The target is the bacterial transcription elongation factor GreB.

Target sequence: MNGEPNYITRQGARRLQEELVELRTKQRPKVVQDVADAAAQGDRSENAEYIYGKKKLREIDRRIHFLTKRLESARVVEPTDRPDIERVFFGATVEIEDEDGKLSTYTIVGQDEIDTVRGRISYKSPLARTLLKRREGDSFTFRKPAGEVELTILSIRYETD

Starting minibinder sequence: SEEENIRLFLKELDKMSDEFALVDLSDEKEFEDFIKKFEKVQERFKKAGLWSEELEKMYQKLKKEFYKEFEEEQEKERR

Predicted complex (target, then binder):
Amino acid sequence: MNGEPNYITRQGARRLQEELVELRTKQRPKVVQDVADAAAQGDRSENAEYIYGKKKLREIDRRIHFLTKRLESARVVEPTDRPDIERVFFGATVEIEDEDGKLSTYTIVGQDEIDTVRGRISYKSPLARTLLKRREGDSFTFRKPAGEVELTILSIRYETD
Amino acid sequence: SEEENIRLFLKELDKMSDEFALVDLSDEKEFEDFIKKFEKVQERFKKAGLWSEELEKMYQKLKKEFYKEFEEEQEKERR
């Protein structure tokens, strides 16, 4: 067991809780009913709908268990936890520019709320680690396996309640 | 052409290196998923008949760097 807290943003915790409620109150009851309906049709071992339904129910139960444990261990990072809003900290949304003028925007989040399509990256990722504690306007060299790139932080923003 | 194939592959490697920068290296599942995605690049070039010894060397060199960084992070996390 590692000793590091399971940090999460307020929005991330809300998303996980909403998923848990959806699974418990809507998805699971529907699948339970589908399994019961399939079972009423006879030979269960050859009923694809019964077999699929049982598999789906196990997947739902595993996800419910996982989310419950993660939410129990979660440490929500609140706005008042930010020591310096002019520096990149957990929960920051950071706009960066590379030396070719390409713009990228990332939000630094916890492990359970990663979504690279929406720009949410783990605070433990190589890029996030390089960004942490830096200020708006800082320029620095970021090393990646295929080479180096010069990055400049254009803006730092934090969502407020 | 072979030159064009090398250029296309280099673009894929740069893209994968950018994606690697976003991976949570403390999360073994995220790293494994990333590696599977990287391996699919090799598969696509092989299926298209474009794979060569030079591409293999570039591929293995970058794959080794990905694993090196992952293993360094995992050792740090064992405390």

All structures and binding effects described here are computed, not measured.

What does E65M/E77V do, replacing two glutamates in the binder's third helix with nonpolar residues?

Result: Predicted affinity decreases relative to the starting design, which remains the reference, the best design so far. There, binder Glu65 rests against GreB's Pro145, and binder Glu77 forms a salt bridge with GreB's Lys124, though close to GreB's like-charged Glu4. Losing that bridge may matter, but the mutant cannot be placed reliably on the target.

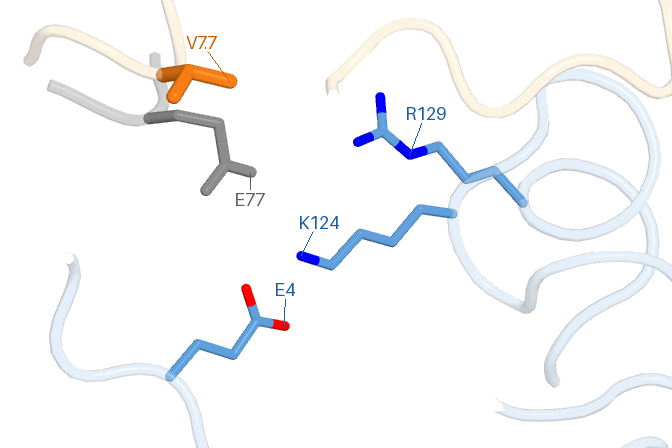
E77V near GreB's Glu4, Lys124 and Arg129, with the old side chain gray, the new one orange and target residues blue. Each close-up shows one of several predicted models, with close polar atoms joined by dashes; the discussion ignores those that don't recur across predictions.

How does S17A/L22F/D24T/L62Q fare, spanning the first helix, the following loop and the third helix?

Result: It is predicted to bind worse. In the reference, binder Ser17 hydrogen-bonds to the backbone of GreB's Ala146, and binder Asp24 to GreB's Ser122. Binder Leu22 nestles among GreB's Tyr106, Thr116, Ile121 and Leu127, while binder Leu62 meets GreB's Pro145. Alanine lacks serine's hydroxyl and phenylalanine may crowd the leucine site, but the new contacts are uncertain.

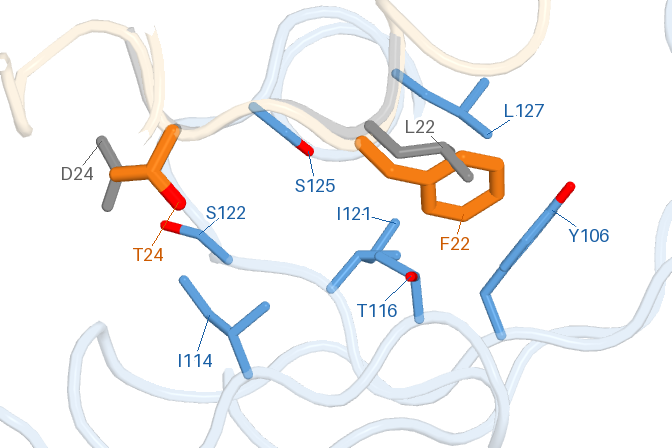
L22F and D24T, overlaid on the earlier pose, near GreB's Tyr106, Ile121, Ser122 and Leu127.

What follows from L8A/L13Q, which replaces two leucines in the first helix?

Result: Predicted affinity increases, and this mutant becomes the reference. Neither leucine has a lasting contact with GreB. Binder Ala8 has none either, and binder Gln13 only grazes GreB's Ala146, so the contacts do not explain the gain.

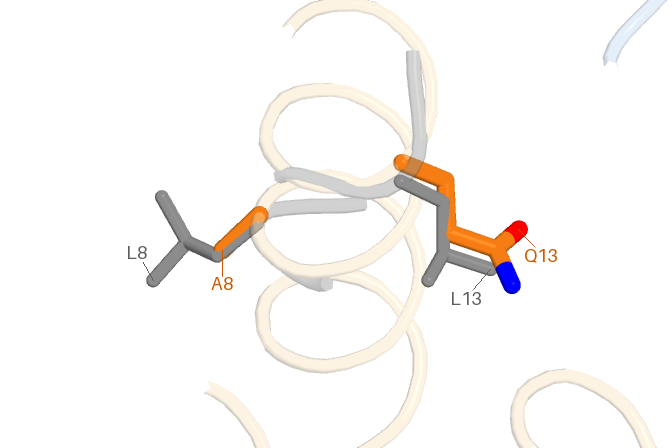
L13Q and L8A, with no target residue close enough to draw.

Does I6V/D14Q, also in the first helix, make a difference?

Result: Predicted affinity is essentially unchanged, and the reference stays. Binder position 6 makes no stable target contact, and position 14 skims GreB's Ala146 as either aspartate or glutamine. Binder Asp24 stops packing against GreB's Lys124, at no evident cost.

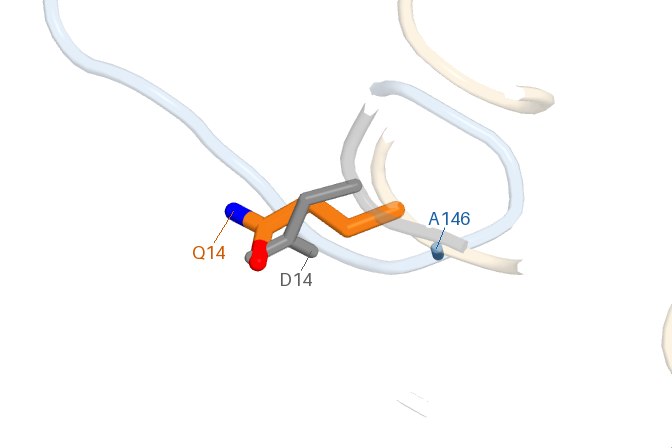
D14Q beside GreB's Ala146.

What if F20V/F66L puts smaller aliphatic side chains in the first and third helices?

Result: The predicted loss is large. Both binder phenylalanines lie against GreB's Pro145, and aromatic rings generally pair well with proline. Shrinking both probably strips away that cover, although no dependable bound structure emerges to show it.

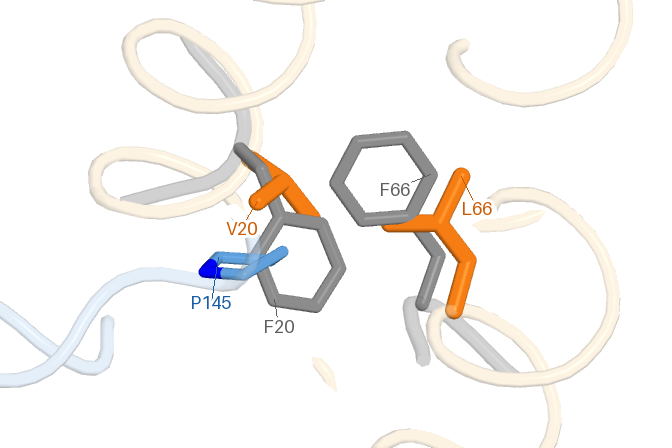
F20V and F66L around GreB's Pro145.

How does the binder respond to S17R/F66M, in the same two helices?

Result: Predicted affinity decreases sharply, and the binding mode is unresolved. The long arginine may not fit where binder Ser17 bonds to the backbone of GreB's Ala146, and methionine lacks the ring that binder Phe66 sets against GreB's Pro145. Either edit could be responsible.

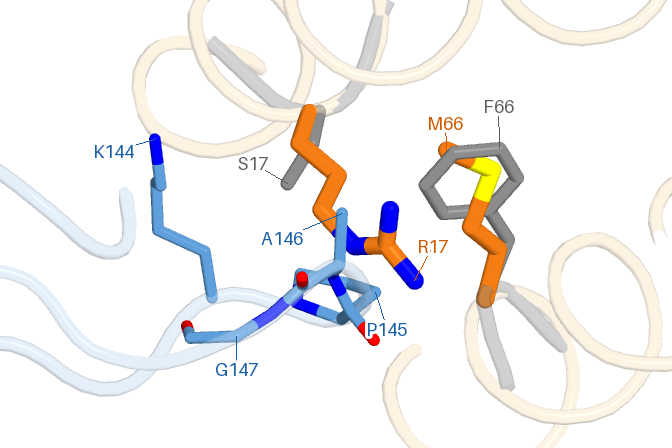
S17R and F66M, overlaid on the earlier pose, near GreB's Lys144, Pro145 and Ala146.

What about F20I/E65L, which gives those helices branched hydrophobic residues?

Result: This mutant is predicted to bind worse. Both new side chains pack against GreB's Pro145, as the old ones do, and binder Glu69 joins them while binder Leu62 loses its hold. The shape of the packing around this proline may matter more than contact alone.

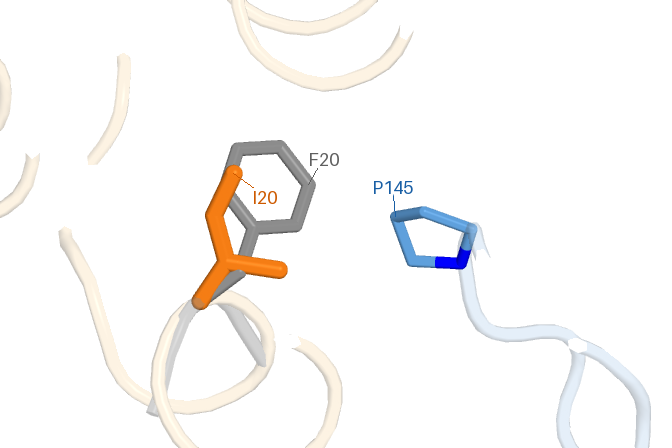
F20I beside GreB's Pro145.

What comes of A21Y/E30I/E65F/E73Q, spread across all three helices?

Result: A large predicted loss follows, with no trustworthy placement on GreB. Binder Ala21 sits against GreB's Phe142 and shares a backbone hydrogen bond with GreB's Leu127, an approach perhaps too close for tyrosine. Glutamine also lacks the charge that pairs binder Glu73 with GreB's Arg129. Binder Glu30 only brushes GreB's Ile114, while binder Glu65 leans on GreB's Pro145; the edits' effects cannot be separated.

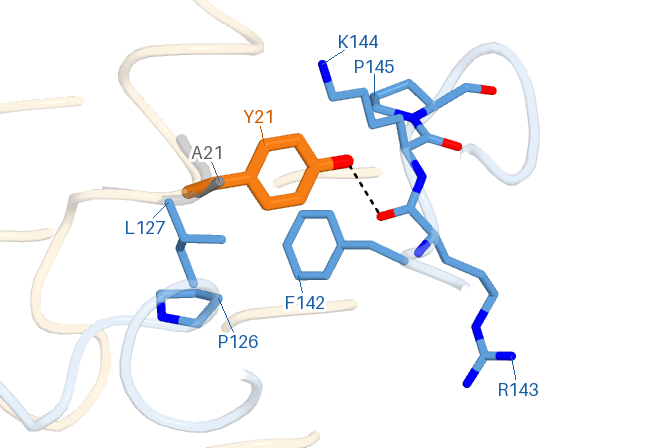
A21Y near GreB's Pro126, Leu127 and Phe142.

Where does A21G/D24K/L62F/E73L lead, with a charge reversal in the loop among its edits?

Result: It is predicted to bind far worse, and its contacts cannot be assigned. Glycine removes the methyl group that binder Ala21 offers GreB's Phe142, and lysine replaces binder Asp24, the partner of GreB's Ser122, putting positive charge near GreB's Lys124. Binder position 62 grows bulkier beside GreB's Pro145 and Ala146, and binder Leu73 cannot form a salt bridge with GreB's Arg129. Any of these could contribute.

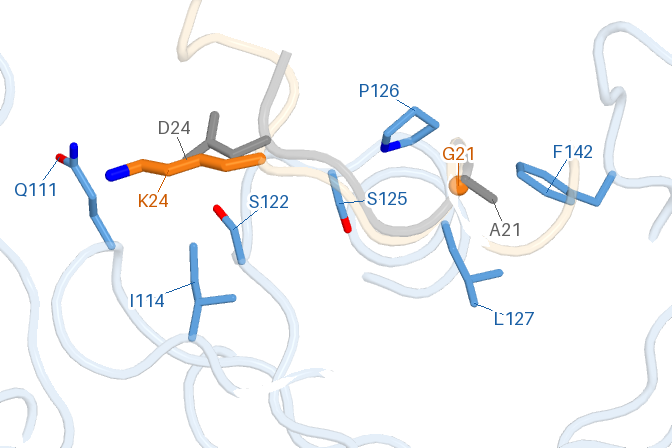
A21G and D24K, overlaid on the earlier pose, near GreB's Ser122, Leu127 and Phe142.

What happens with D18E/L25F/E69K/E77K, which enlarges two side chains and reverses two charges in the third helix?

Result: Predicted affinity decreases greatly, leaving no clear bound arrangement. In the reference, binder Asp18 pairs with GreB's Lys144, binder Leu25 rests on GreB's Pro126, and binder Glu69 grazes GreB's Pro145. Binder Glu77 hydrogen-bonds to GreB's Asn2 and forms salt bridges with its Lys124 and Arg129, which would plausibly repel a lysine.

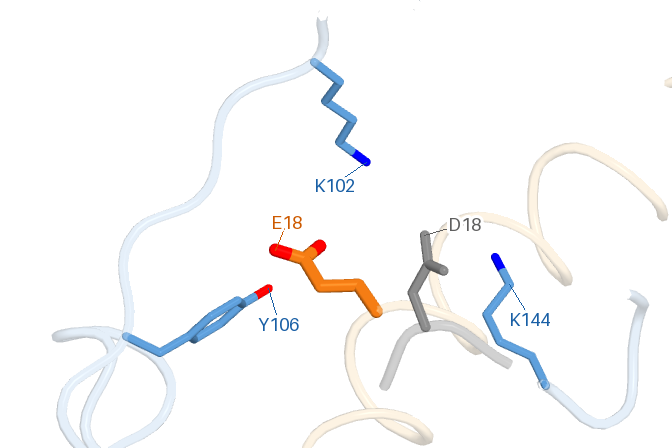
D18E, overlaid on the earlier pose, near GreB's Lys102, Tyr106 and Lys144.

What does L22M do alone, at the end of the first helix?

Result: It brings a predicted loss. Binder Leu22 packs against GreB's Tyr106, Ile121 and Leu127. Methionine keeps GreB's Ile121 and reaches its Thr116 but gives up the others, and a new hydrogen bond from binder Ser26 to GreB's Lys124 does not compensate. Leucine's branched shape seems to fit this hydrophobic patch better.

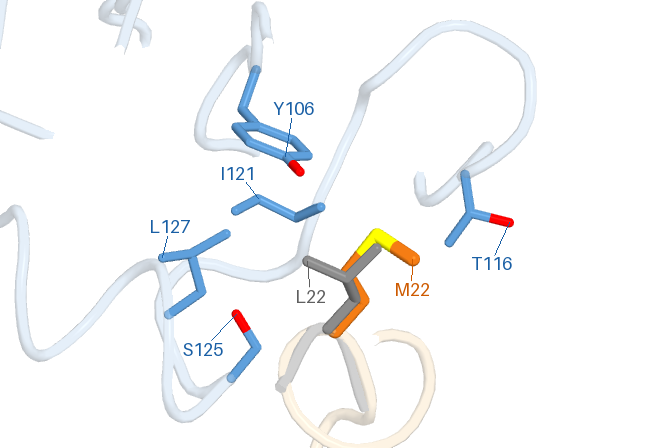
L22M among GreB's Tyr106, Thr116, Ile121 and Leu127.

How does S26G/F38Y/K76E/E77F compare, altering the loop and the second and third helices?

Result: It is predicted to bind better and becomes the reference. Binder Lys76 has no stable partner, whereas its glutamate replacement forms a salt bridge with GreB's Arg129. Binder position 77 trades its polar contacts for phenylalanine packing against GreB's Lys124. Binder position 26 still only brushes that lysine, and position 38 stays off the interface. Binder Phe20 and Glu73 gain packing against GreB's Pro126 and Arg129, respectively. Better charge matching may help, but no edit is isolated.

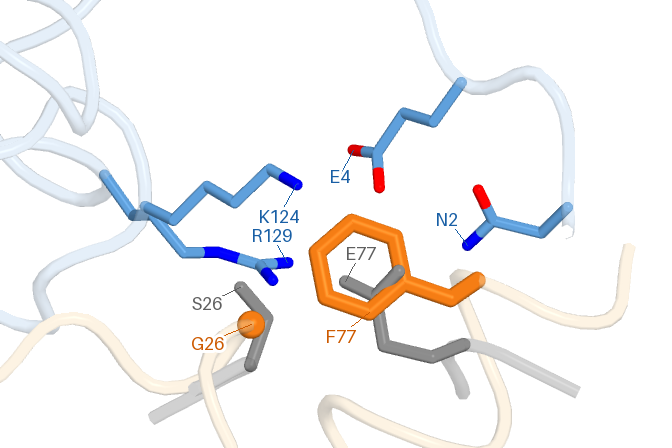
E77F and S26G with GreB's Asn2, Glu4, Lys124 and Arg129.

What is the effect of E69I, a single edit in the third helix?

Result: Predicted affinity increases, and the edit is carried forward. Binder Glu69 only skims GreB's Pro126 and Pro145, while isoleucine packs against the latter. A nonpolar side chain probably suits these proline rings better than a carboxylate, which is costly to shield from water.

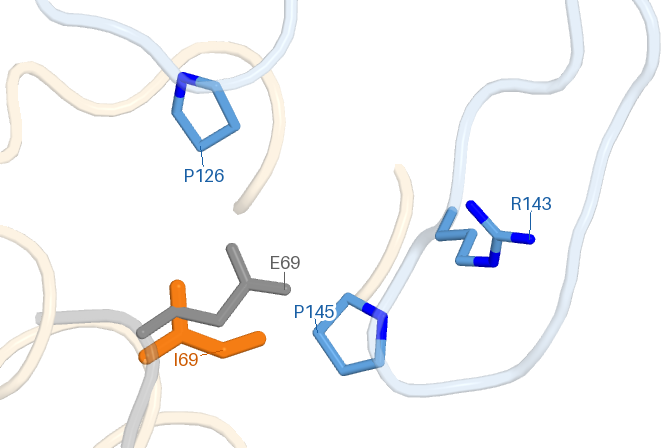
E69I near GreB's Pro126, Arg143 and Pro145.

What does D14Q/L62V do, removing a charge in the first helix and shortening a side chain in the third?

Result: A predicted gain makes this the new reference. Binder Gln14 lightly touches GreB's Lys144 as well as the Ala146 that aspartate grazes. Binder Val62 only just reaches GreB's Pro145 and Ala146, where leucine packs, and binder Phe77 loses packing against GreB's Arg129. These looser contacts do not account for the gain.

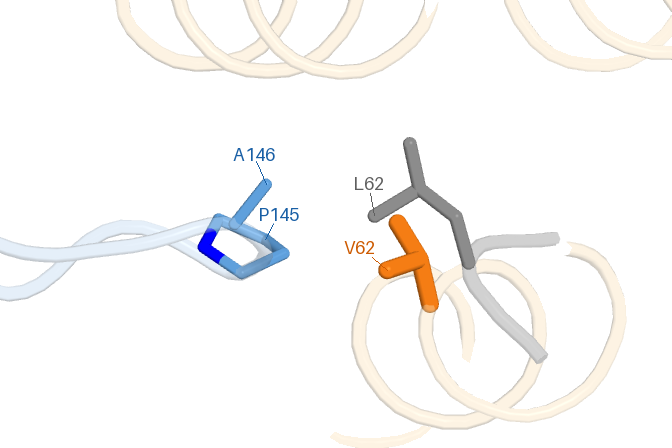
L62V beside GreB's Pro145 and Ala146.

How about I6V/G26S/L50K/V62L, which includes two returns to starting residues?

Result: Predicted affinity decreases. Binder Ser26 and Leu62 turn glancing contacts into packing against GreB's Lys124 and Pro145, while binder positions 6 and 50 stay off the interface. However, binder Phe20, Asp24 and Glu65 lose packing against GreB's Pro126, Ile114 and Pro145, respectively, which may outweigh the additions.

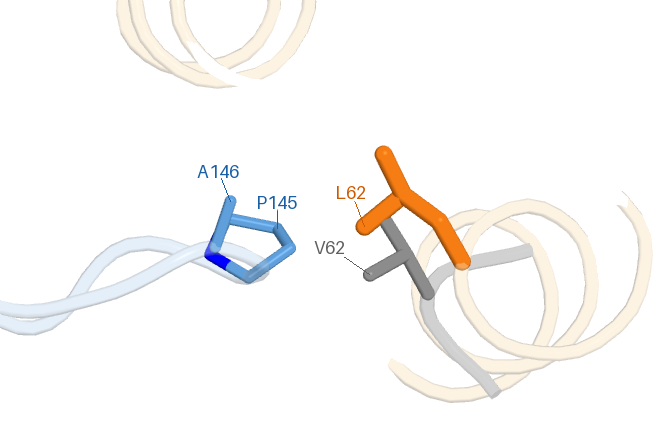
V62L beside GreB's Pro145 and Ala146.

What if G26D alone places a negative charge in the loop?

Result: The mutant is predicted to bind worse. Unlike glycine, binder Asp26 packs against GreB's Lys124 and forms a salt bridge with it, but it also approaches GreB's acidic Glu4. Binder Leu22 and Phe77 add packing against GreB's Thr116 and Arg129, while binder Asp24 loses GreB's Ile114. Repulsion or a changed loop shape may cost more than the bridge returns.

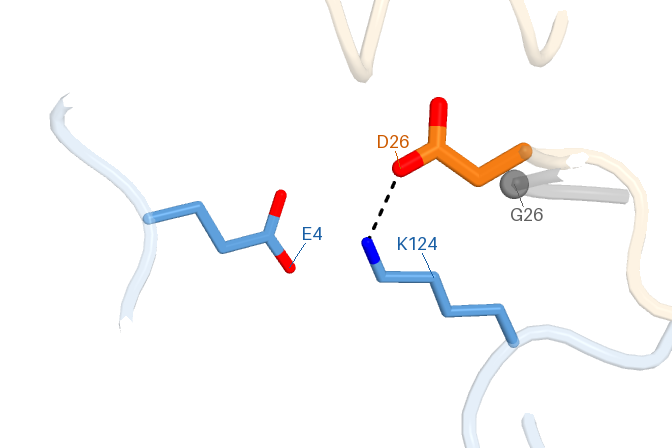
G26D near GreB's Glu4 and Lys124.

And G26S/E73A, pairing a loop serine with an alanine in the third helix?

Result: Predicted affinity holds about level, so the reference is kept. Alanine gives up binder Glu73's salt bridge and packing with GreB's Arg129. Meanwhile, binder Ser26 settles against GreB's Lys124, binder Leu25 gains a backbone hydrogen bond to that lysine, and binder Leu22 and Val62 add packing against GreB's Thr116 and Pro145. The changes may offset each other.

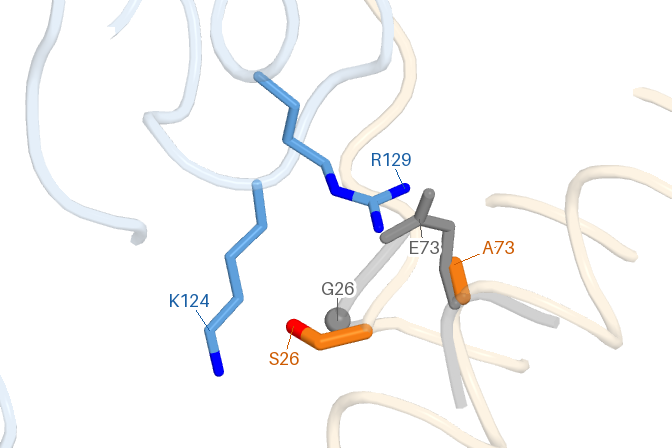
G26S and E73A with GreB's Lys124 and Arg129.

What results from L22G/E73W, removing a side chain in the first helix and enlarging one in the third?

Result: Predicted affinity decreases steeply. Binder Gly22 merely grazes GreB's Ile121 and Ser125, vacating leucine's hydrophobic patch. Binder Trp73 still lies against GreB's Arg129, without the salt bridge. Extra packing by binder Asp24 and Val62 does not make up the difference. The missing leucine is a plausible cause, though tryptophan may contribute.

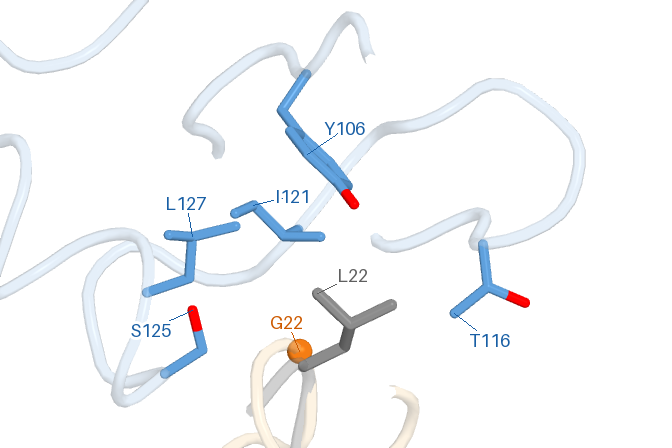
L22G among GreB's Tyr106, Ile121, Ser125 and Leu127.

How does A21L/L22N fare, changing neighbours at the end of the first helix?

Result: It is predicted to bind much worse. Binder Leu21 keeps alanine's contacts with GreB's Leu127 and Phe142 and also reaches its Lys144, but binder Asn22 retains only GreB's Ile121. Binder Ser17 shifts its hydrogen bond from the backbone of GreB's Ala146 to that of Pro145, as binder Val62 and Glu65 engage GreB's Ala146. A polar residue on a hydrophobic patch and added bulk next door may both hurt.

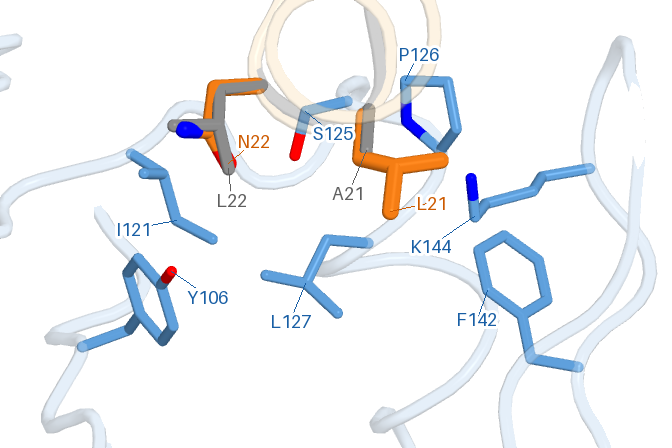
A21L and L22N near GreB's Ile121, Leu127, Phe142 and Lys144.

The best design overall carries L8A/L13Q/D14Q/S26G/F38Y/L62V/E69I/K76E/E77F. It is predicted to bind far better than the start, with a confidently modelled interface.

Final sequence: SEEENIRAFLKEQQKMSDEFALVDLGDEKEFEDFIKKYEKVQERFKKAGLWSEELEKMYQKVKKEFYKIFEEEQEEFRR

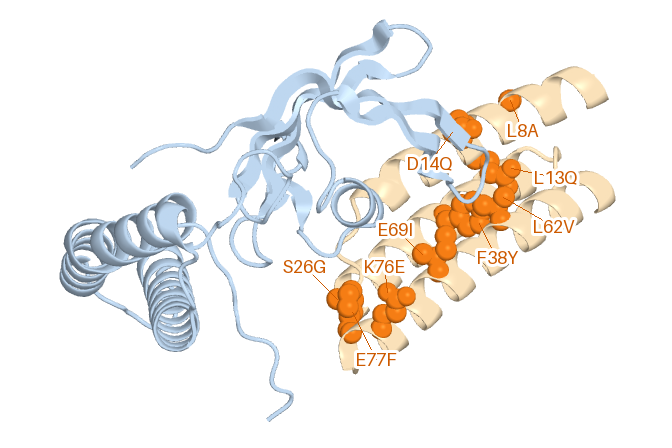
The final complex, with GreB pale blue, the binder pale orange and side chains that differ from the start as orange spheres.

For this target, the predictions favor a first helix ending in a small Ala21 and a branched, hydrophobic Leu22, set against GreB's Phe142, Tyr106, Ile121 and Leu127. Even methionine falls short at position 22. They also favor nonpolar cover for GreB's Pro145, from the binder's aromatic Phe20 and Phe66 and aliphatic Ile69, with Glu65 alongside. Binder Leu25 and Phe77 extend the packing to GreB's Pro126 and Lys124.

Around this core, the favored design keeps short polar side chains: binder Ser17, Asp18, Asp24 and Asp27 meet GreB's Ala146 backbone, Lys144, Ser122 and Gln111, respectively. Binder Glu73 and Glu76 face GreB's Arg129, although the former can give way to alanine alongside G26S. None of these polar residues is tested alone, so their individual worth is uncertain.

The predictions argue against glycine or asparagine at binder position 22, shrinking both phenylalanines at GreB's Pro145, and aspartate at binder position 26. More tentatively, they disfavor replacing binder Ala21 or adding positive charge opposite GreB's Lys124 and Arg129.